# Editing a nanobody against a bacterial immunity protein

The target is immunity protein 8 of a polymorphic toxin system from Pseudomonadota, possibly a single domain of it.

Target sequence: MNLHLCIGLTDKLGSDNFELYVCTPEWLNKAIWEPRWGRHLLIVREYDLLLIEEFIRSYIEKCDGQDWNAIVAKLARMFAWEFEDYQA

The binder is a 122-residue nanobody, numbered sequentially rather than by an antibody scheme.

Starting sequence: QVQLVESGGGLVQAGASLRLSCAASGSTFGIFTISMGWYRQAPGKQRELVAAIRIGDDYTNYADSVKGRFTISRDRAKNMVYLQMNSLKPEDTAVYYCNFKTLSSGRLQDSWGQGTQVTVSS

Structure prediction before any mutation:
């Protein structure tokens, strides 16, 4: 189960786009045939929708900072940020 | 609540192309979407799935009647979904509805647009 997340500041117009890949150990066992990095995964024992939603929202609430860039730096630790690979 | 707005419908001749777009309007803050899709409803018929796209791997599913003619796609940066409709037939005449499946209040919920009319004349 994969999620598209729209996250932004409550007093600002617009939001940034993120993705999160929710999986079980059973799914990983079937899907992983070669080494790969475990980036932007949320691993759950079962697809409990309420628990998943609350866990994600709890993490988003912990991502604070002086400005949006500081907040995004924390969000991007767990969520695949739409600008993740962009370098100025 | 997510409000979805469709655009790109109209009246065309058989064999023509149209591109439908769907954008989320209103507040998108904190919305968790798992899939996007297009449904259609012709007069006197039930609403039917046309195409769906799954978030993450972008796996697509099409109704048999549109395979090879229609292409669903999305813009990850804008939370938008599109339907490219080629080789249109009179049988494609319907109101086309955008659908987002979202996770909210511990449940999967369907959000629907108001619909856009597509009319294909012979």
């Amino acid at each position: 189960m994969n999620l598209h997340l729209c996250i932004g500041l409550t007093d600002k117009l617009g939001s940034d786009n993120f993705e999160l890949y929710v999986c079980t150990p059973e799914w990983l066992n079937k899907a992983i045939w070669e080494p790969r990095w475990g980036r932007h995964l949320l691993i759950v024992r079962e697809y409990d929708l309420l628990l998943i939603e609350e866990f994600i929202r709890s993490y988003i609430e912990k991502c604070d900072g002086q400005d949006w860039n500081a907040i995004v730096a924390k969000l991007a630790r767990m969520f695949a940020w739409e600008f993740e690979d962009y370098q100025a | 609540q997510v409000q979805l707005v469709e655009s790109g419908g109209g009246l065309v001749q058989a064999g023509a192309s149209l591109r439908l777009s769907c954008a989320a309007s209103g507040s998108t803050f904190g919305i968790f979407t798992i899939s996007m899709g297009w449904y259609r409803q012709a007069p006197g018929k039930q609403r039917e799935l046309v195409a769906a796209i799954r978030i993450g791997d972008d796996y697509t599913n099409y109704a048999d009647s549109v395979k090879g003619r229609f292409t669903i796609s999305r813009d990850r940066a804008k939370n938008m979904v599109y339907l490219q409709m080629n080789s249109l037939k009179p049988e494609d005449t319907a109101v086309y509805y955008c659908n987002f499946k979202t996770l909210s209040s511990g449940r999967l919920q369907d959000s629907w647009g108001q619909g856009t009319q597509v009319t294909v004349s012979s």

The site spans the target's N-terminal strand (M1 to C6), the following loop, strand residues N17 and E19, and a helix running through L49 to I60. Initially, the binder's CDR1 pairs backbone to backbone with target H4 and C6, CDR2 meets the start of that strand, and CDR3 lies against the helix. Framework residues R74 and R76 form salt bridges with target E19.

All structures and effects reported here are computed, not measured. Each round edits the parent, meaning the best design so far, and edits always refer to binder residues.

## 1. F32V, I34Q and G56H

Engineered into the parent, F32V, I34Q and G56H are predicted to loosen binding greatly, leaving no reliable pose. In the parent, CDR1 residue F32 packs against target L5, E53, I56, R57 and I60, while I34 rests on target L3. G56, in CDR2, only grazes the target. Valine may be too small to span strand and helix, but the other edits could also be responsible.

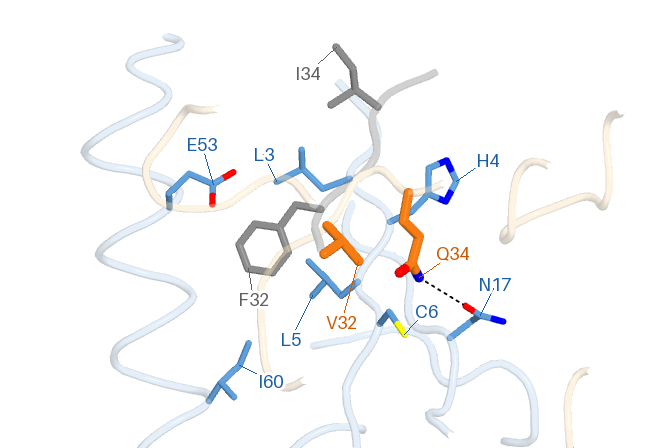
F32V and I34Q near target L3, L5, E53 and I60, with old side chains gray, new ones orange and target residues blue. Dashes in these pictures mark polar contacts in a single prediction; the description keeps to bonds found in a majority of the models.

## 2. I34V, D57R and G106N

With I34V, D57R and G106N, the binder likely ranks far below the parent, and its placement becomes uncertain. The edits shorten the side chain on target L3, reverse a CDR2 charge beside target N2, and replace a CDR3 glycine whose backbone hydrogen-bonds to target E53. That bond may need a conformation that glycine adopts most easily.

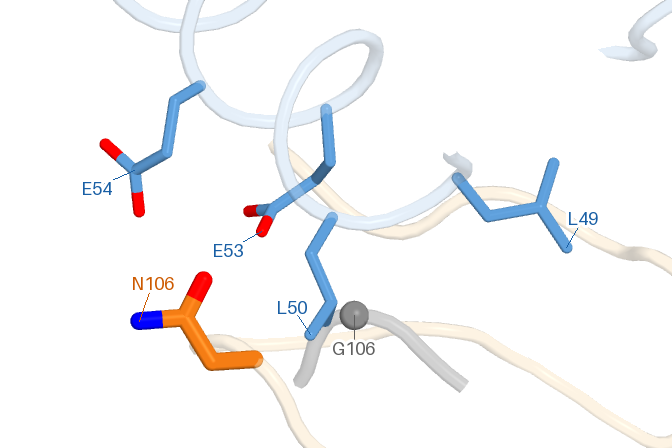
G106N beside target L49, L50, E53 and E54.

## 3. I55F, G106Q and R107Y

Taken together, I55F, G106Q and R107Y appear to disfavor predicted binding strongly, and no dependable complex emerges. In the parent, I55 of CDR2 packs against target N2, L3 and H4 and makes a backbone hydrogen bond to N2, whereas R107 merely brushes target L49. An aromatic ring could crowd the strand, although G106 is again replaced and the causes cannot be separated.

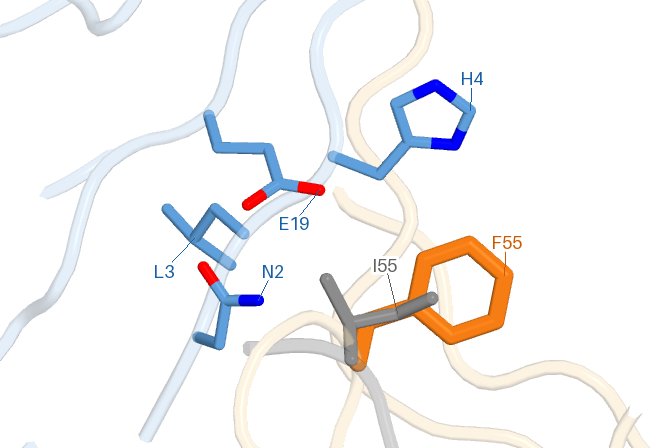
I55F beside target N2, L3, H4 and E19.

## 4. I31Y, S105H and G106K

In the event of I31Y, S105H and G106K, affinity will probably decrease sharply, with no credible pose remaining. All three positions use backbone hydrogen bonds in the parent: I31 to target C6, and S105 and G106 to target E53. Larger side chains might disturb that close approach, even where lysine offers a charge complementary to glutamate.

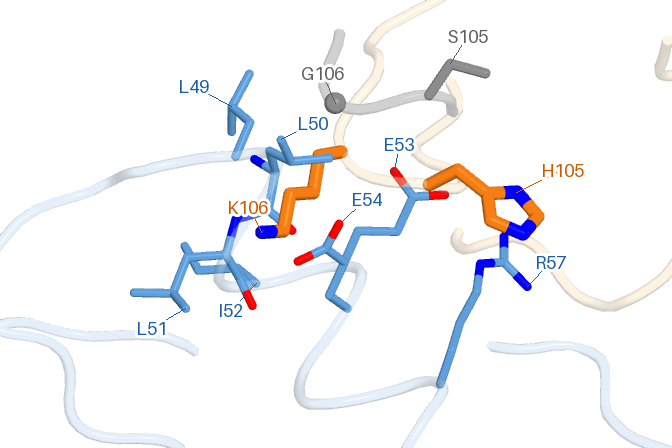
G106K and S105H, overlaid on the parent's pose, near target L49, L50, E53 and R57.

## 5. S105R

Predicted binding, given S105R, drops steeply, and the binder has no well-defined position. Arginine might seem a natural partner for target E53, but the parent's serine engages that residue through its backbone. This single edit suggests that a small side chain suits the CDR3 loop here, consistent with the earlier histidine variant.

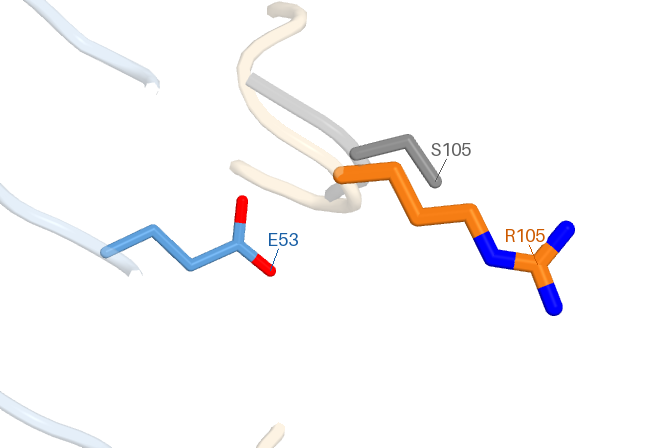
S105R beside target E53.

## 6. I34H

With I34H applied, predicted binding is enhanced. Isoleucine packs on target L3, whereas histidine only skims target M1, N2 and L3. Elsewhere, F32 loses its packing on target E53, and L108 its packing on target L49. The gain belongs to this edit, but the contacts do not explain it. I34H is carried forward in the new parent.

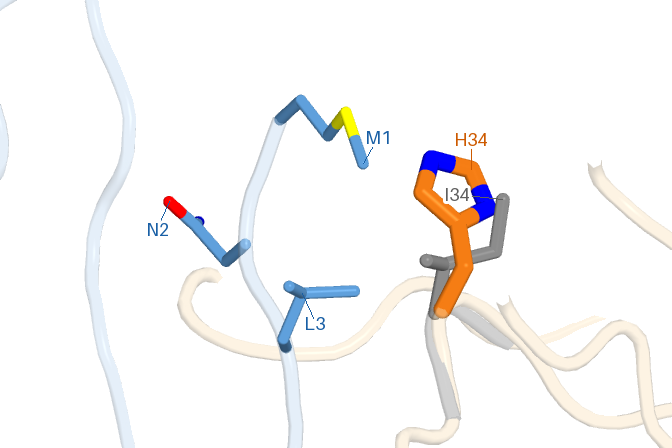
I34H beside target M1, N2 and L3.

## 7. T28S, H34I and Y59I

Introducing T28S, H34I and Y59I loosens binding in the prediction. Serine at CDR1 position 28 keeps threonine's packing on target C6 but loses its hydrogen bond to target S15. Position 59 has no steady contact before or after. The restored I34 packs on target M1 and L3, and the F32 and L108 contacts lost in round 6 return, while F29 leaves target T10 and L103 leaves target L3. The decline fits a preference for H34, though the reversal is not isolated.

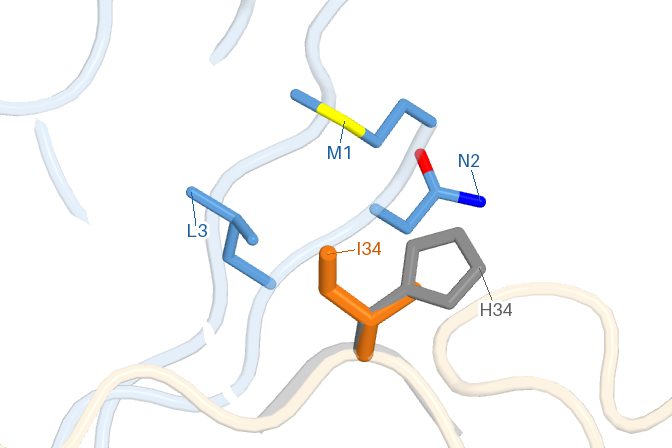
H34I beside target M1, N2 and L3.

## 8. G56L, D57H and L103H

With G56L, D57H and L103H, the binder is expected to rank well below the parent and cannot be placed reliably. G56 and D57 have only glancing contacts in the parent, but L103 of CDR3 packs against target L3, L49 and E53. A polar ring plausibly suits this leucine-lined patch poorly, though the CDR2 edits may contribute.

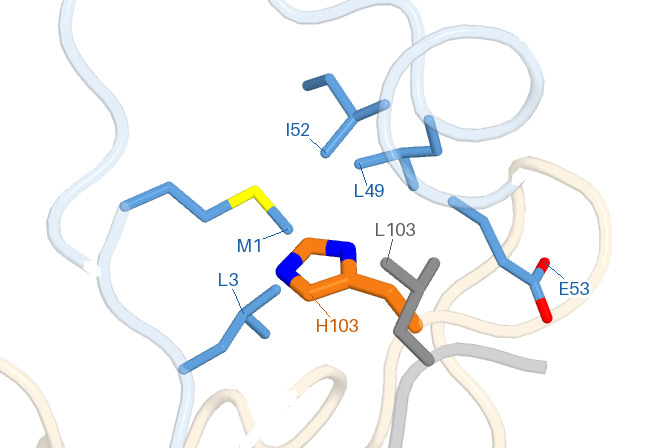
L103H, overlaid on the parent's pose, near target L3, L49, I52 and E53.

## 9. L103M

Taken on its own, L103M appears to disfavor binding heavily in the model, which finds no convincing pose. Methionine remains hydrophobic but is longer, unbranched and more flexible. Together with the histidine variant, this suggests that the patch at target L3 and L49 selects for leucine's shape as well as its nonpolar character.

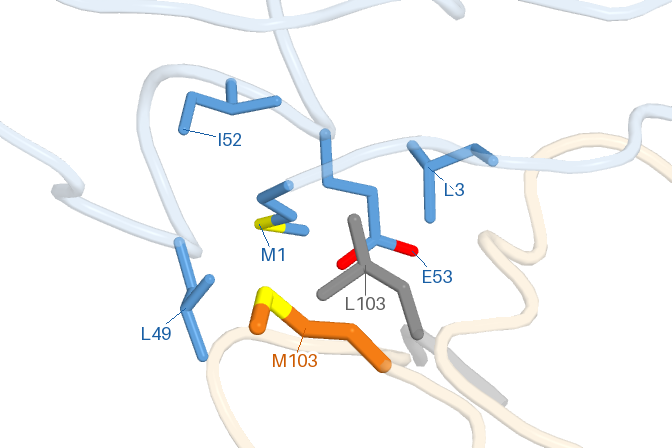
L103M, overlaid on the parent's pose, near target L3, L49, I52 and E53.

## 10. G30D, S104A and R107K

Following G30D, S104A and R107K, affinity will probably stay about the same. D30 in CDR1 forms a salt bridge with target R57, replacing glycine's backbone hydrogen bonds to target C6 and R57. Positions 104 and 107 remain peripheral. F29 gains a backbone bond to target G8, but T28 loses its contacts with target C6 and S15, and I55 loses its bond to target N2. Gains and losses may cancel, and the parent is retained.

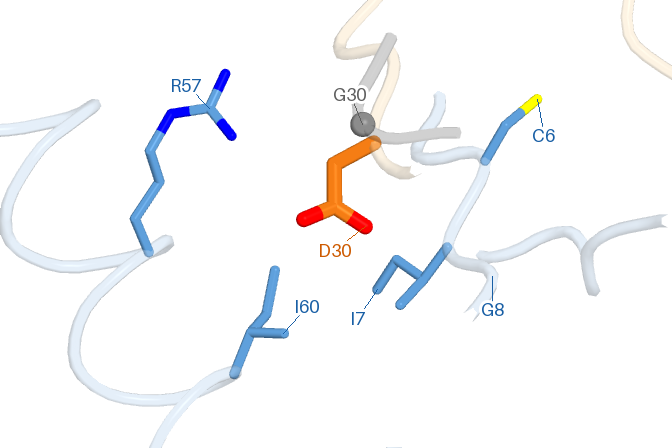
G30D near target C6, G8, R57 and I60.

## 11. F32K

Computed binding, given F32K, falls drastically, and no trustworthy pose survives. The parent's phenylalanine lies against target L5, I56, R57 and I60. Lysine would bring a positive charge into this largely hydrophobic groove, next to an arginine. Alongside the valine variant, the result points to a need for a large nonpolar side chain.

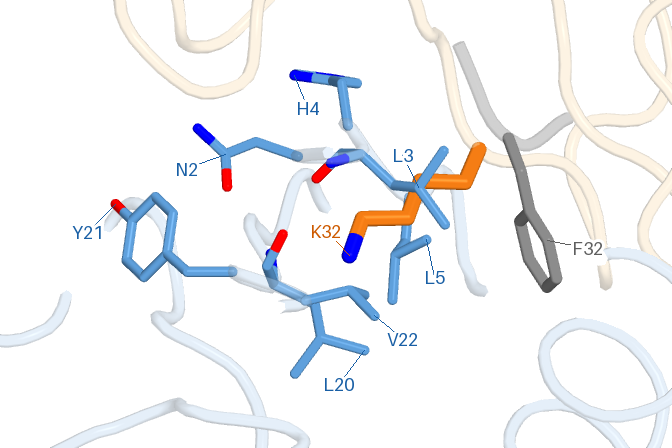
F32K, overlaid on the parent's pose, near target L3, H4, L5 and L20.

## 12. I55E, S104A and S105V

With I55E, S104A and S105V applied, binding is presumably much reduced, and the complex is poorly defined. Glutamate replaces the isoleucine covering target N2 to H4 and could repel nearby target E19. Valine adds branching where S105 bonds to target E53. Either is a plausible cause, whereas S104A was tolerated in the round 10 combination.

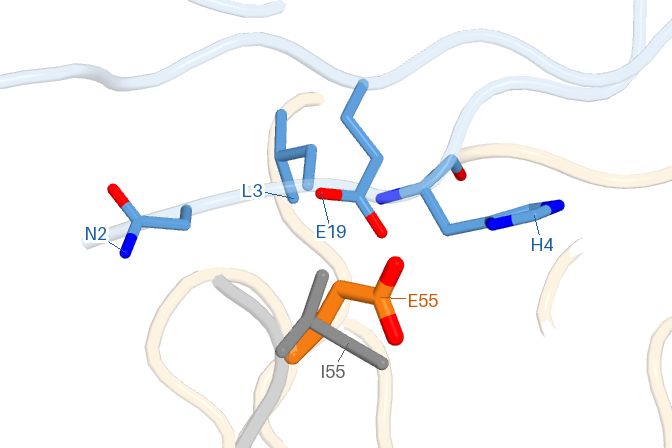
I55E, overlaid on the parent's pose, beside target N2, L3, H4 and E19.

## 13. G30L, I55S and L108I

Built into the parent, G30L, I55S and L108I are predicted to weaken binding severely, leaving the pose unresolved. Leucine adds bulk where G30 bonds to target C6 and R57, without the charge pairing that aspartate offered. Serine removes most of the nonpolar surface that I55 presents to the target strand, while L108 hardly contacts target L49. No edit can be singled out.

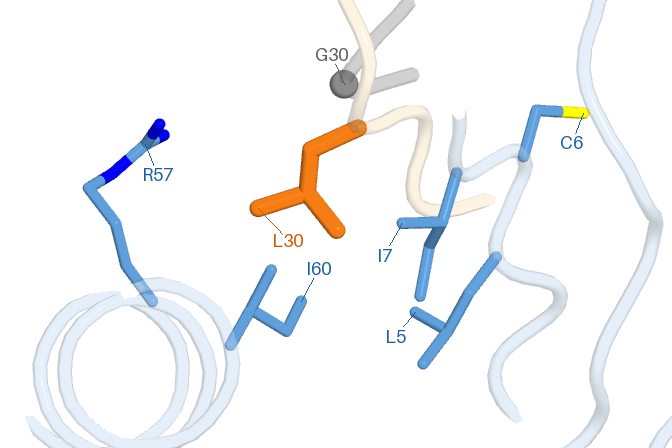
G30L near target L5, C6, R57 and I60.

## 14. T28I, F29V and I31L

With T28I, F29V and I31L, the binder likely ranks above the parent. I28 only grazes target C6 and S15, giving up threonine's packing and hydrogen bond. F29 spreads over target G8, L9, T10, K12 and S15, whereas V29 packs on G8 alone. L31 keeps the backbone bond to target C6 and adds packing against it. A closer fit at the strand may outweigh the lost loop contacts, but individual contributions are unknown. All three edits are carried forward.

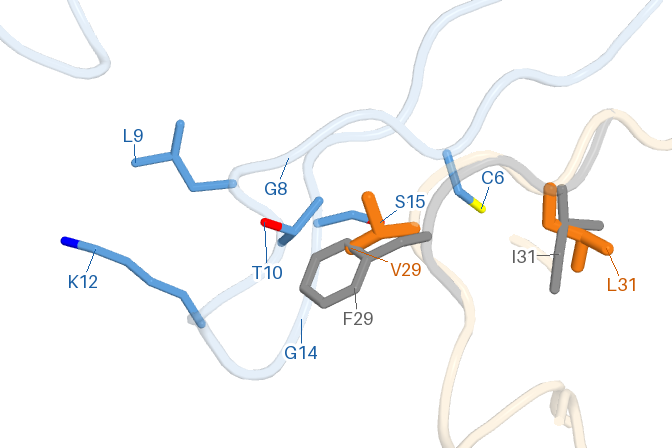
F29V and I31L near target C6, G8, L9, T10 and K12.

## 15. S27R, R54G and T102I

As a set, S27R, R54G and T102I appear to favor predicted binding. These positions, in CDR1, CDR2 and CDR3 respectively, make no steady target contact before or after editing. However, F32 regains packing on target E53, and I55 adds packing on target E19. The effect may therefore be indirect, through loop positioning. The set joins the parent.

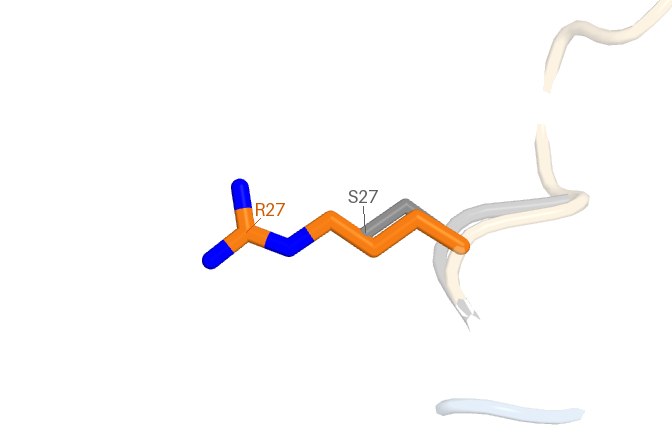
S27R, with no target residue close enough to be drawn.

## 16. I28S, V29F and D58G

In the event of I28S, V29F and D58G, affinity will probably fall a long way, with no secure pose. In the parent, V29 packs on target G8, while I28 lightly touches target C6, L13 and S15, and D58 of CDR2 grazes target N2. Earlier parents accommodated F29, so the loss may reflect its new context or the accompanying edits.

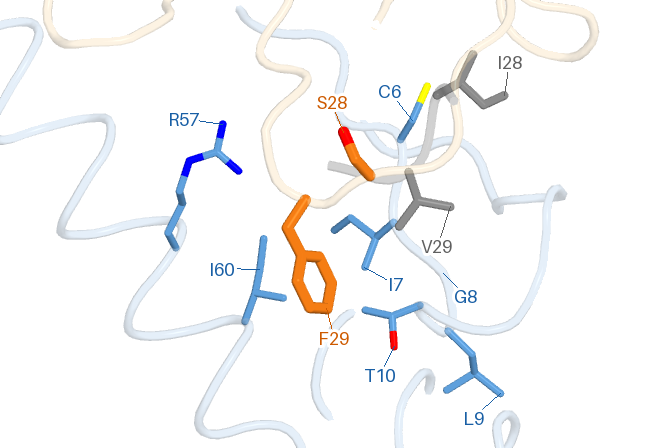
V29F and I28S, overlaid on the parent's pose, near target C6, G8, L9 and T10.

## What the predictions favor

The best design comes from round 15 and carries S27R, T28I, F29V, I31L, I34H, R54G and T102I. Its predicted binding is far better than that of the starting design, and its interface is modelled with confidence.

Final sequence: QVQLVESGGGLVQAGASLRLSCAASGRIVGLFTHSMGWYRQAPGKQRELVAAIGIGDDYTNYADSVKGRFTISRDRAKNMVYLQMNSLKPEDTAVYYCNFKILSSGRLQDSWGQGTQVTVSS

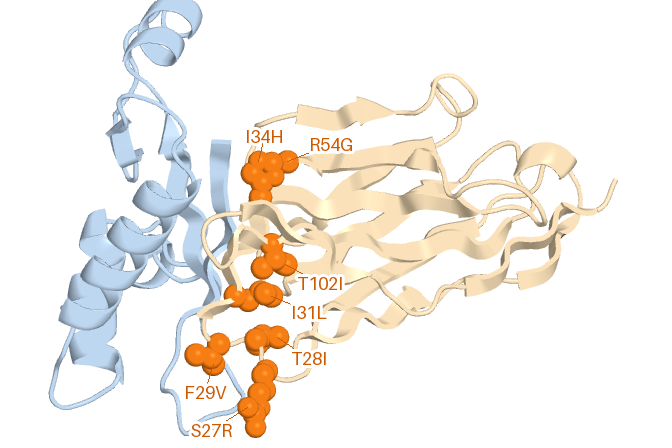
The final complex, with the target pale blue, the binder pale orange and side chains that differ from the start as orange spheres.

The predictions favor a binder whose residues 30 to 33 pair through their backbone with target H4 and C6, with a large nonpolar F32 between target L5 and the helix. They prefer histidine to isoleucine at 34, near target M1, and accept I28, V29 and L31 as a beneficial group. The best design also keeps aliphatic I55 on the target strand and the salt bridges from R74 and R76 to target E19, although these arginines were never varied.

At the helix, the predictions favor leucine at 103 against target L3 and L49, and small residues at 105 and 106, whose backbones bond to target E53. The clearest changes to avoid are lysine at 32, methionine at 103 and arginine at 105. Every replacement of I55 or G106 also fares poorly, though only in combination with other edits.